The surface this binder covers is a stretch of helices on a winged helix-turn-helix DNA-binding domain. It is chemically mixed, with acidic and basic side chains set among aliphatic and aromatic ones. The binder is a nanobody that reaches it with three loops, CDR1, CDR2 and CDR3.

The target's sequence: MNRSLIKKLWKLGDKQFIDYALSCARLTLRERETVQYLLFDGLTQEQAAEKMDISTRGLQGLWSCSVEKILLVPGTIPYINSL

The starting nanobody: DVQLVESGGGLVQAGGSLRVSCAASGRTLIIDAMGWFRQAPGKEREFVAAIFRWSGSTYYADSVKGRFTISRDSAKNTVYLQMNSLKPEDTAVYYCAAAVQGIYTEEQLRGNYDYWGQGTQVTVSS

The two are predicted to dock like this:
């Protein structure tokens, strides 16, 4: 469910809201890398983990935390539901 | 800790074109926006252009719209300012700037930058 919400935001949300949500999410450096590779660069989890020199399980954890932080930014879930 | 290095400045005749570059190094993943400012002798530093990291949205000062274009490389660590139809009043030191997390409005892009380069001189002769 959270992965489908992020995908909906990325596909249908306007660029200004996406900038707002990512800027406010306070992602760690590793989480910013994970978002860059998976959401913007289109890499697989295995490819991103290899680039980051971590396990695929470690990457999945970073991705899960990243998604949670993005969705917790005020207004994000109501915005996504209105799309 | 982010370091910014500008390059590409020089002397150009009015009506000409020039491209300046800014390379970011260090902890570049914390950067949410990069921009260009300029300062002519005896004047205050003024905003020129900016680009958001995530969306790639661009913003320009009214004085340069239609003449200047900000862009970036695929890695998002180098930004460029393509300056066309240059005028003597564009003569200034051009500074690269980078903003870290917390930038999300157009207004914040005009004055909320954490890291600055040393500048590159652009001189437009008539």
């Amino acid at each position: 469910m959270n992965r489908s919400l992020i995908k909906k935001l990325w596909k249908l949300g306007d660029k200004q809201f996406i900038d707002y949500a990512l800027s406010c999410a306070r992602l760690t450096l590793r989480e910013r890398e994970t978002v860059q590779y998976l959401l913007f660069d289109g890499l697989t989890q295995e490819q991103a983990a290899e680039k980051m020199d971590i396990s695929t399980r470690g990457l999945q954890g970073l991705w899960s935390c990243s998604v949670e932080k993005i969705l917790l930014v005020p207004g994000t879930i109501p915005y996504i539901n209105s799309l | 800790d982010v370091q910014l290095v500008e390059s590409g400045g020089g002397l150009v005749q009015a009506g000409g074109s020039l491209r300046v570059s800014c390379a970011a190094s260090g902890r570049t993943l914390i950067i949410d926006a990069m921009g260009w400012f300029r300062q002519a002798p005896g004047k205050e530093r003024e905003f020129v252009a900016a680009i958001f990291r995530w969306s790639g949205s661009t913003y320009y000062a009214d004085s340069v719209k239609g003449r200047f274009t900000i862009s970036r490389d695929s890695a998002k660590n180098t930004v460029y300012l393509q300056m066309n139809s240059l005028k003597p009043e564009d003569t200034a030191v051009y500074y690269c700037a980078a903003a870290v997390q917390g930038i999300y409005t157009e207004e914040q892009l005009r004055g909320n930058y954490d890291y600055w380069g040393q500048g590159t001189q652009v001189t437009v002769s008539s």

Residues are numbered sequentially along each chain, with no antibody numbering scheme. Every structure and effect here comes from computation, and none has been confirmed by experiment. Each design adds a mutation to the incumbent, the best nanobody so far.

The first design examines p.Asp32Asn, in CDR1, where the binder's aspartate forms a salt bridge with the target's Arg32. Predicted binding is diminished, and the variant has no reliable pose. Asparagine keeps the shape but drops the charge, which the starting interface may depend on.

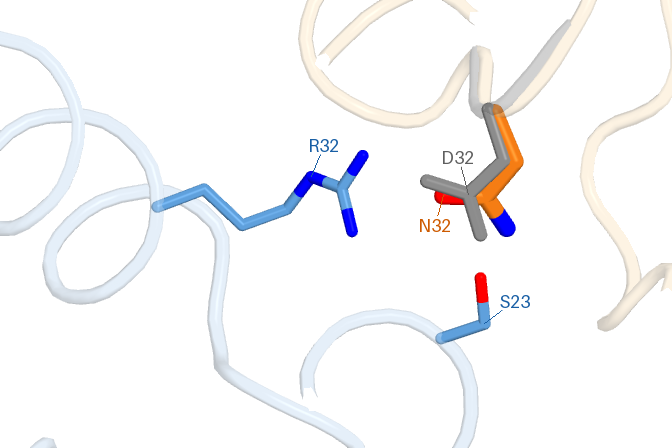
The p.Asp32Asn variant laid onto the earlier pose, with the old side chain gray, the new one orange, and target Ser23 and Arg32 blue. Only one of the repeated predictions is pictured each time, with dashes for its possible hydrogen bonds; only those that persist from model to model count as bonds in the text.

Nearby, the binder's Ile30 rests against the target's Leu29. What p.Ile30Gly does, basically, is reduce predicted binding. The nanobody cannot be placed with confidence, perhaps because glycine both removes a hydrophobic contact and loosens the loop.

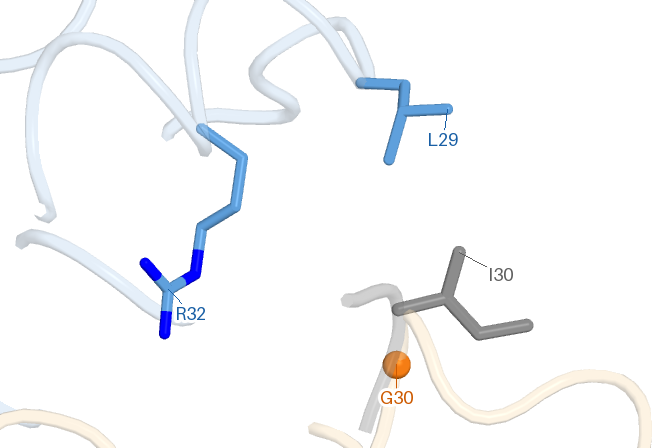
Close-up of p.Ile30Gly with target Leu29 and Arg32.

Back at the binder's Asp32, partner of target Arg32, swap in p.Asp32His and the nanobody ends up a weaker binder in the prediction. Its pose is uncertain. Histidine is bulkier and has no negative charge, so it probably makes a poor stand-in opposite an arginine.

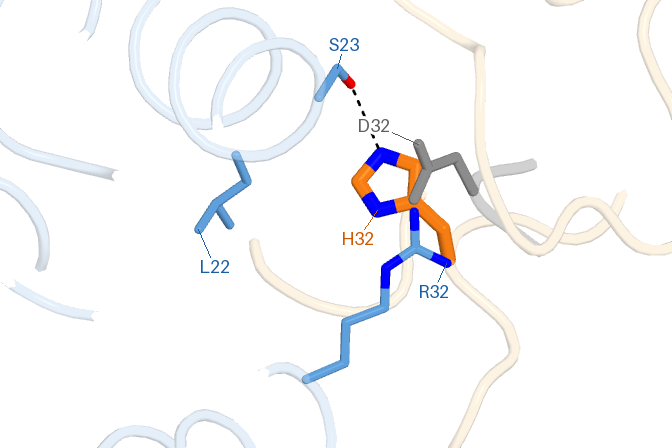
Close-up of p.Asp32His with target Leu22, Ser23 and Arg32.

In CDR2, Ser55 touches the target's Lys15 and hydrogen-bonds to its Asp19 through both backbone and side chain. When it comes to p.Ser55Ile, predicted binding gets better, and this design becomes the incumbent. Isoleucine keeps the backbone bond and lies against target Lys15, Ile18, Asp19 and Phe40. Its neighbors gain hydrogen bonds too: the backbones of Trp54 and Gly56 to Asp19, and Ser57 to the backbone of Lys15. A nonpolar side chain seems to seat the whole loop better.

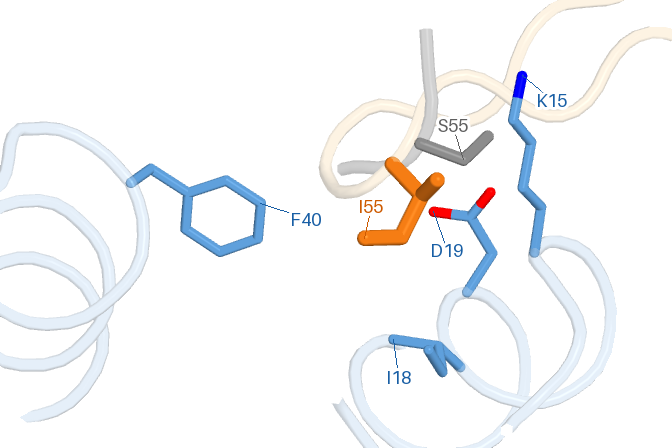
Close-up of p.Ser55Ile with target Lys15, Ile18, Asp19 and Phe40.

The binder has its own Leu29, in CDR1, which leans on target Glu33 and makes a backbone hydrogen bond to target Arg32. Swapped into the incumbent, p.Leu29Tyr impairs predicted binding. The backbone bond survives, but the ring meets the target's Leu29 instead of Glu33, suggesting that it cannot sit where leucine does.

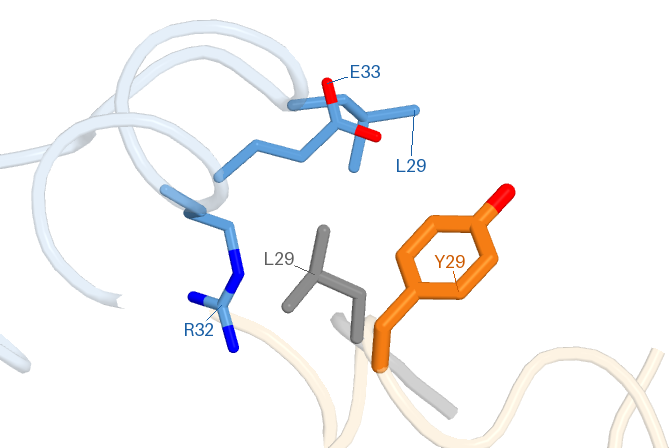
Close-up of p.Leu29Tyr with target Leu29, Arg32 and Glu33.

Next comes p.Gly56Ser, at a CDR2 glycine whose backbone bonds to the target's Asp19. Predicted binding is greatly diminished, and no trustworthy pose emerges. Glycine can adopt backbone angles that other residues resist, and this turn may need them.

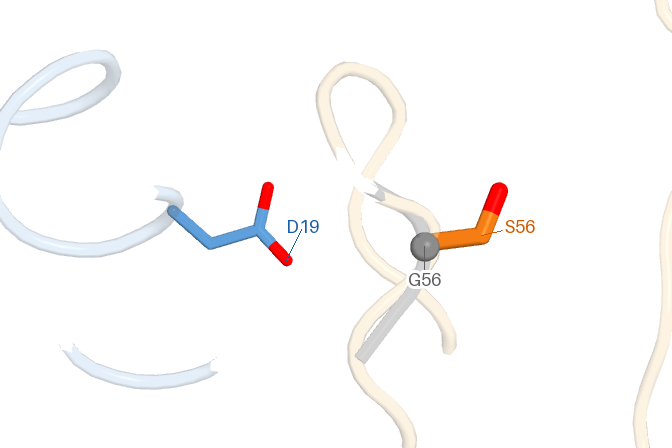
Close-up of p.Gly56Ser with target Asp19.

The mutation p.Leu29Phe returns to the binder leucine that contacts target Arg32 and Glu33. What it does is reduce predicted binding. Like tyrosine, phenylalanine keeps the backbone bond and trades Glu33 for the target's Leu29. That points to the ring itself, rather than tyrosine's hydroxyl, as the likely problem.

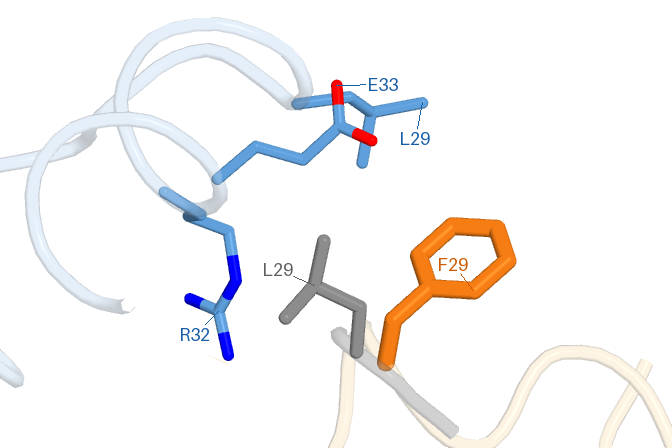
Close-up of p.Leu29Phe with target Leu29, Arg32 and Glu33.

In the incumbent's CDR3, Ile103 only grazes the target's Ser23 and Cys24. Swap in p.Ile103Tyr and the design is predicted to bind much like the incumbent, which stays. Tyrosine just brushes target Tyr20 and Cys24, so neither side chain appears to contribute much.

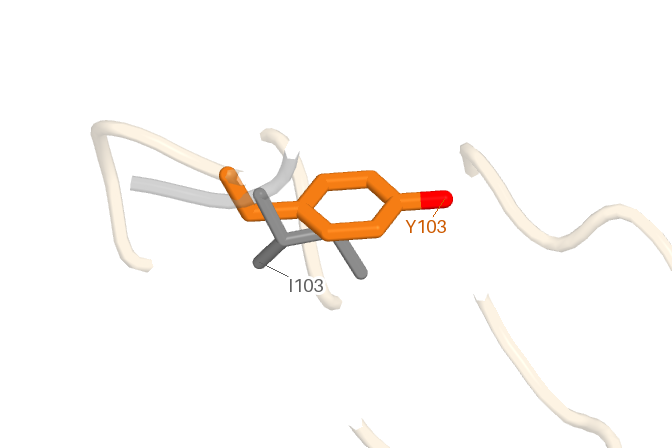
Close-up of p.Ile103Tyr, with no target residue near enough to be drawn.

Now, when it comes to p.Gly56Gln, which again replaces the binder glycine bonded to target Asp19, predicted binding gets far worse. The variant finds no convincing position. A long, flexible polar side chain does no better than a short one, consistent with a turn that needs glycine's freedom or lack of bulk.

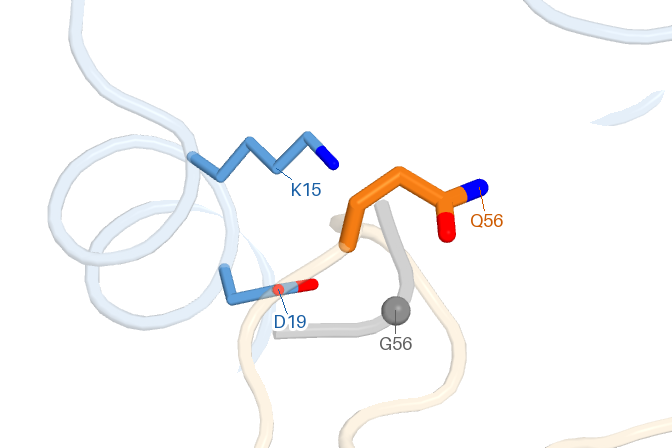
The p.Gly56Gln variant laid onto the earlier pose, with target Lys15 and Asp19.

The binder's Arg53, in CDR2, sits close to the target's Arg32, one positive charge beside another. Swapped into the incumbent, p.Arg53Val severely impairs predicted binding and leaves the pose in doubt. The contacts don't explain this, since removing a repulsion ought to help. Arginine may support the loop in a way that short, branched valine cannot.

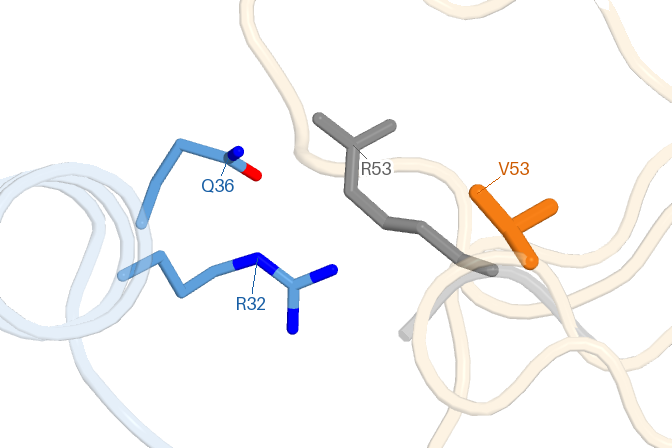
The p.Arg53Val variant laid onto the earlier pose, with target Arg32 and Gln36.

Here p.Ser57His is examined. This CDR2 serine nestles against the target's Lys15 and Gln16, hydrogen-bonds to their backbones, and bonds to Asp19 through both its backbone and its hydroxyl. Predicted binding is sharply diminished, with no dependable pose. A histidine ring is probably too large to reproduce that close network.

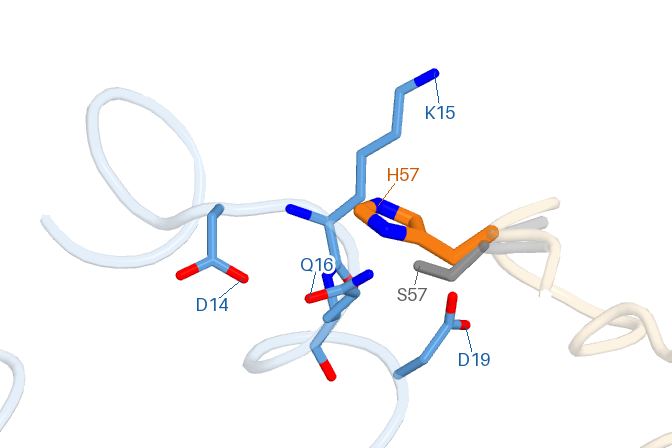
The p.Ser57His variant laid onto the earlier pose, with target Asp14, Lys15, Gln16 and Asp19.

With p.Leu29Ser, a small polar residue replaces the binder leucine lying along target Arg32 and Glu33. What this does is cut predicted binding drastically. The placement becomes unreliable, which neither aromatic replacement caused, so nonpolar bulk seems to matter here.

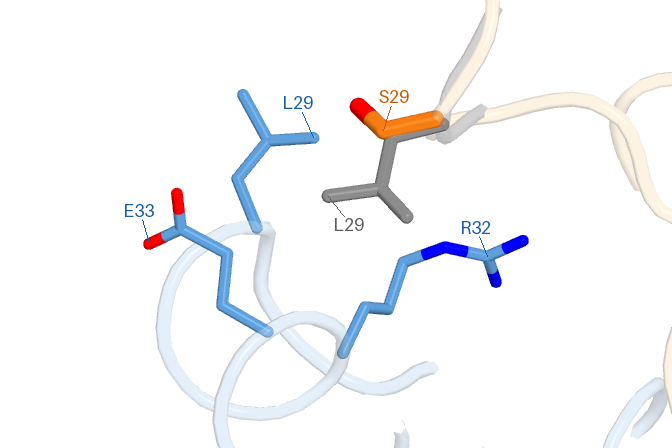
The p.Leu29Ser variant laid onto the earlier pose, with target Leu29, Arg32 and Glu33.

In the incumbent, the binder's Asp32 touches target Ser23 as well as forming its salt bridge with target Arg32. Swap in p.Asp32Asn, this time alongside Ile55, and the nanobody ends up a stronger predicted binder and the new incumbent. Asparagine hydrogen-bonds to Arg32, stays against Ser23 and adds a bond to that serine's backbone. Its amide can donate a hydrogen bond, which a charged aspartate cannot.

The same mutation hurt the starting design, and the only difference between the two backgrounds is position 55. Plausibly, a better-seated CDR2 makes the salt bridge dispensable and lets the amide pay off.

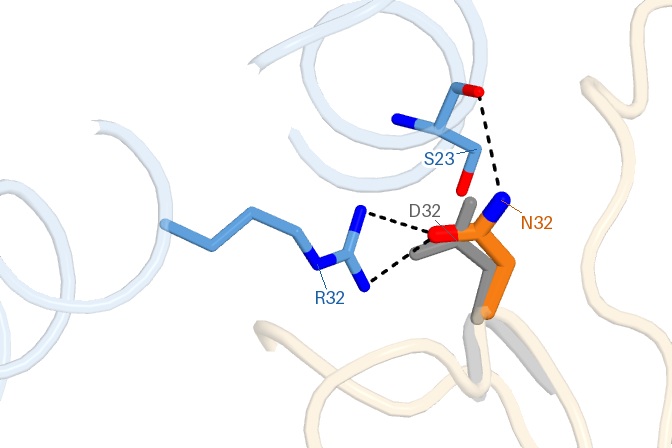
Close-up of p.Asp32Asn with target Ser23 and Arg32.

The binder's Gly56 still offers its backbone to target Asp19. As for p.Gly56Asp, predicted binding gets much worse, and the pose is unresolved. An acid beside Asp19 could add repulsion, but neutral serine and glutamine also do badly, so losing glycine is the simpler explanation.

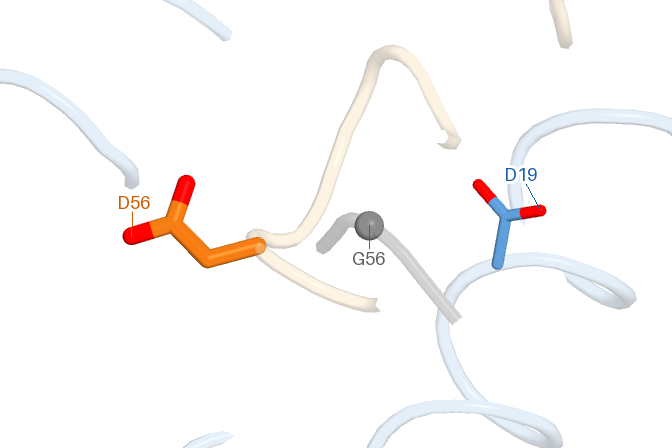
Close-up of p.Gly56Asp with target Asp19.

The binder's Leu29 now lies against target Leu29, Arg32 and Glu33, with its backbone bond to Arg32 intact. Swapped into the incumbent, p.Leu29Lys badly impairs predicted binding. Lysine keeps only the backbone bond and makes no salt bridge with Glu33, while the binder's Arg53 loses a hydrogen bond it had with target Gln36. Taken together, the replacements suggest a spot suited to a medium-sized aliphatic side chain.

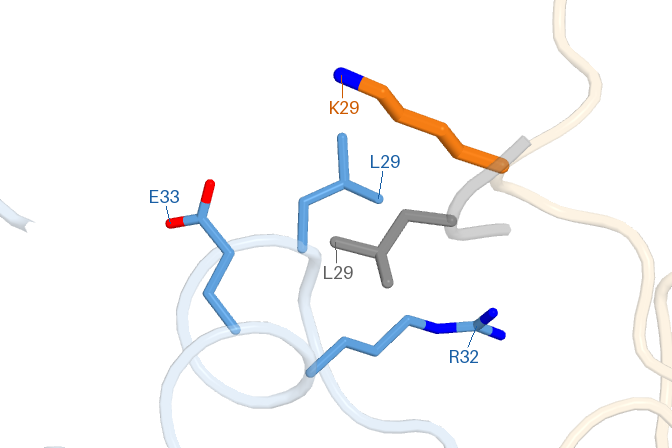
Close-up of p.Leu29Lys with target Leu29, Arg32 and Glu33.

In CDR3, p.Gly102Ser changes a glycine that only skims the target's Ser23 and Cys24. Predicted binding is essentially unaffected, and the incumbent stays. Serine makes the same faint contacts plus one with target Arg26, so this position seems peripheral.

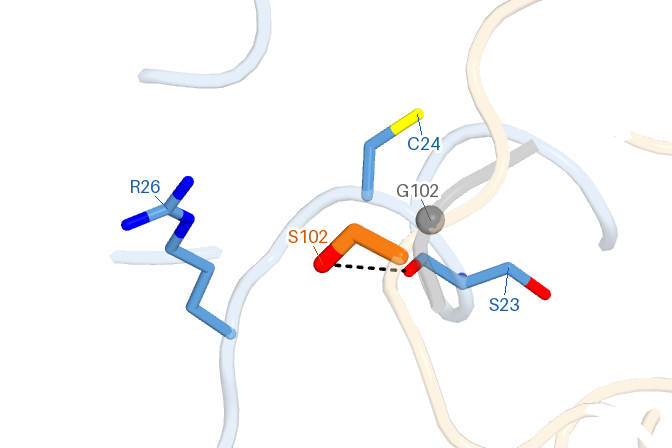
Close-up of p.Gly102Ser with target Ser23, Cys24 and Arg26.

The binder's Ile55 contacts target Lys15, Ile18, Asp19 and Phe40, and its backbone bonds to Asp19. What p.Ile55Ala does is boost predicted binding, making this design the incumbent. Alanine keeps the backbone bond and the contacts with Lys15 and Ile18. It gives up the rest, and the binder's Tyr59 loses touch with target Gln16. Lost contacts don't explain a gain, but a methyl group may supply the nonpolar character serine lacked with less crowding than isoleucine.

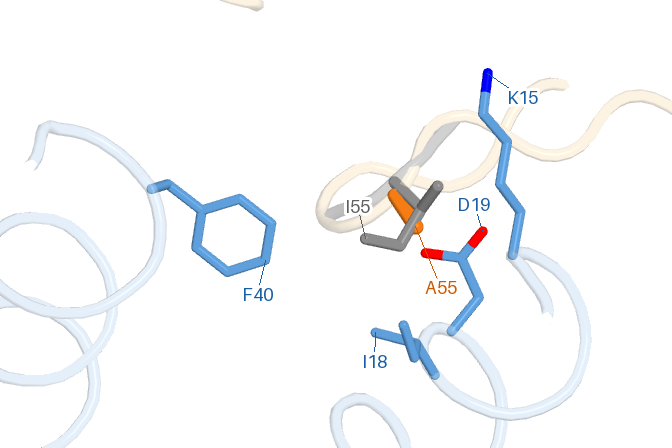
Close-up of p.Ile55Ala with target Lys15, Ile18, Asp19 and Phe40.

That design is the best overall. It differs from the start by p.Asp32Asn and p.Ser55Ala, its interface is modelled with confidence, and it is predicted to bind far better.

The final sequence: DVQLVESGGGLVQAGGSLRVSCAASGRTLIINAMGWFRQAPGKEREFVAAIFRWAGSTYYADSVKGRFTISRDSAKNTVYLQMNSLKPEDTAVYYCAAAVQGIYTEEQLRGNYDYWGQGTQVTVSS

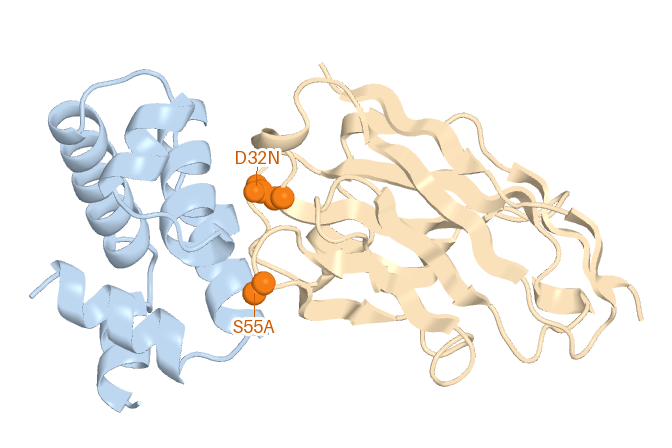
The whole final complex, with the target pale blue, the binder pale orange and the side chains that differ from the start as orange spheres.

So what does this target want? The predictions favor a compact CDR2 turn around the target's Asp19, with backbone hydrogen bonds from binder positions 54 through 57. That means a nonpolar residue at 55, preferably alanine, glycine at 56, and a small hydrogen-bonding serine at 57. The binder's Trp54 spreads across target Leu22, Arg32, Val35, Gln36 and Phe40, its Phe52 meets Asp19, and its Tyr104 meets Tyr20 and Cys24, though none of these aromatics was varied.

Around the target's Arg32, the predictions favor backbone bonds from binder Leu29 and Ile31, with the hydrophobic side chains of Leu29 and Ile30 retained. Asparagine is preferred at binder position 32, but it helped only after position 55 turned nonpolar. Arg53 is worth keeping despite the like charge nearby, and it bonds to target Gln36 in the final model.

The changes they disfavor are aromatic or polar residues at binder position 29, glycine at 30, histidine at 32 or 57, valine at 53, and every side chain tried at 56. Positions 102 and 103 each tolerate the mutation tested, with no predicted gain.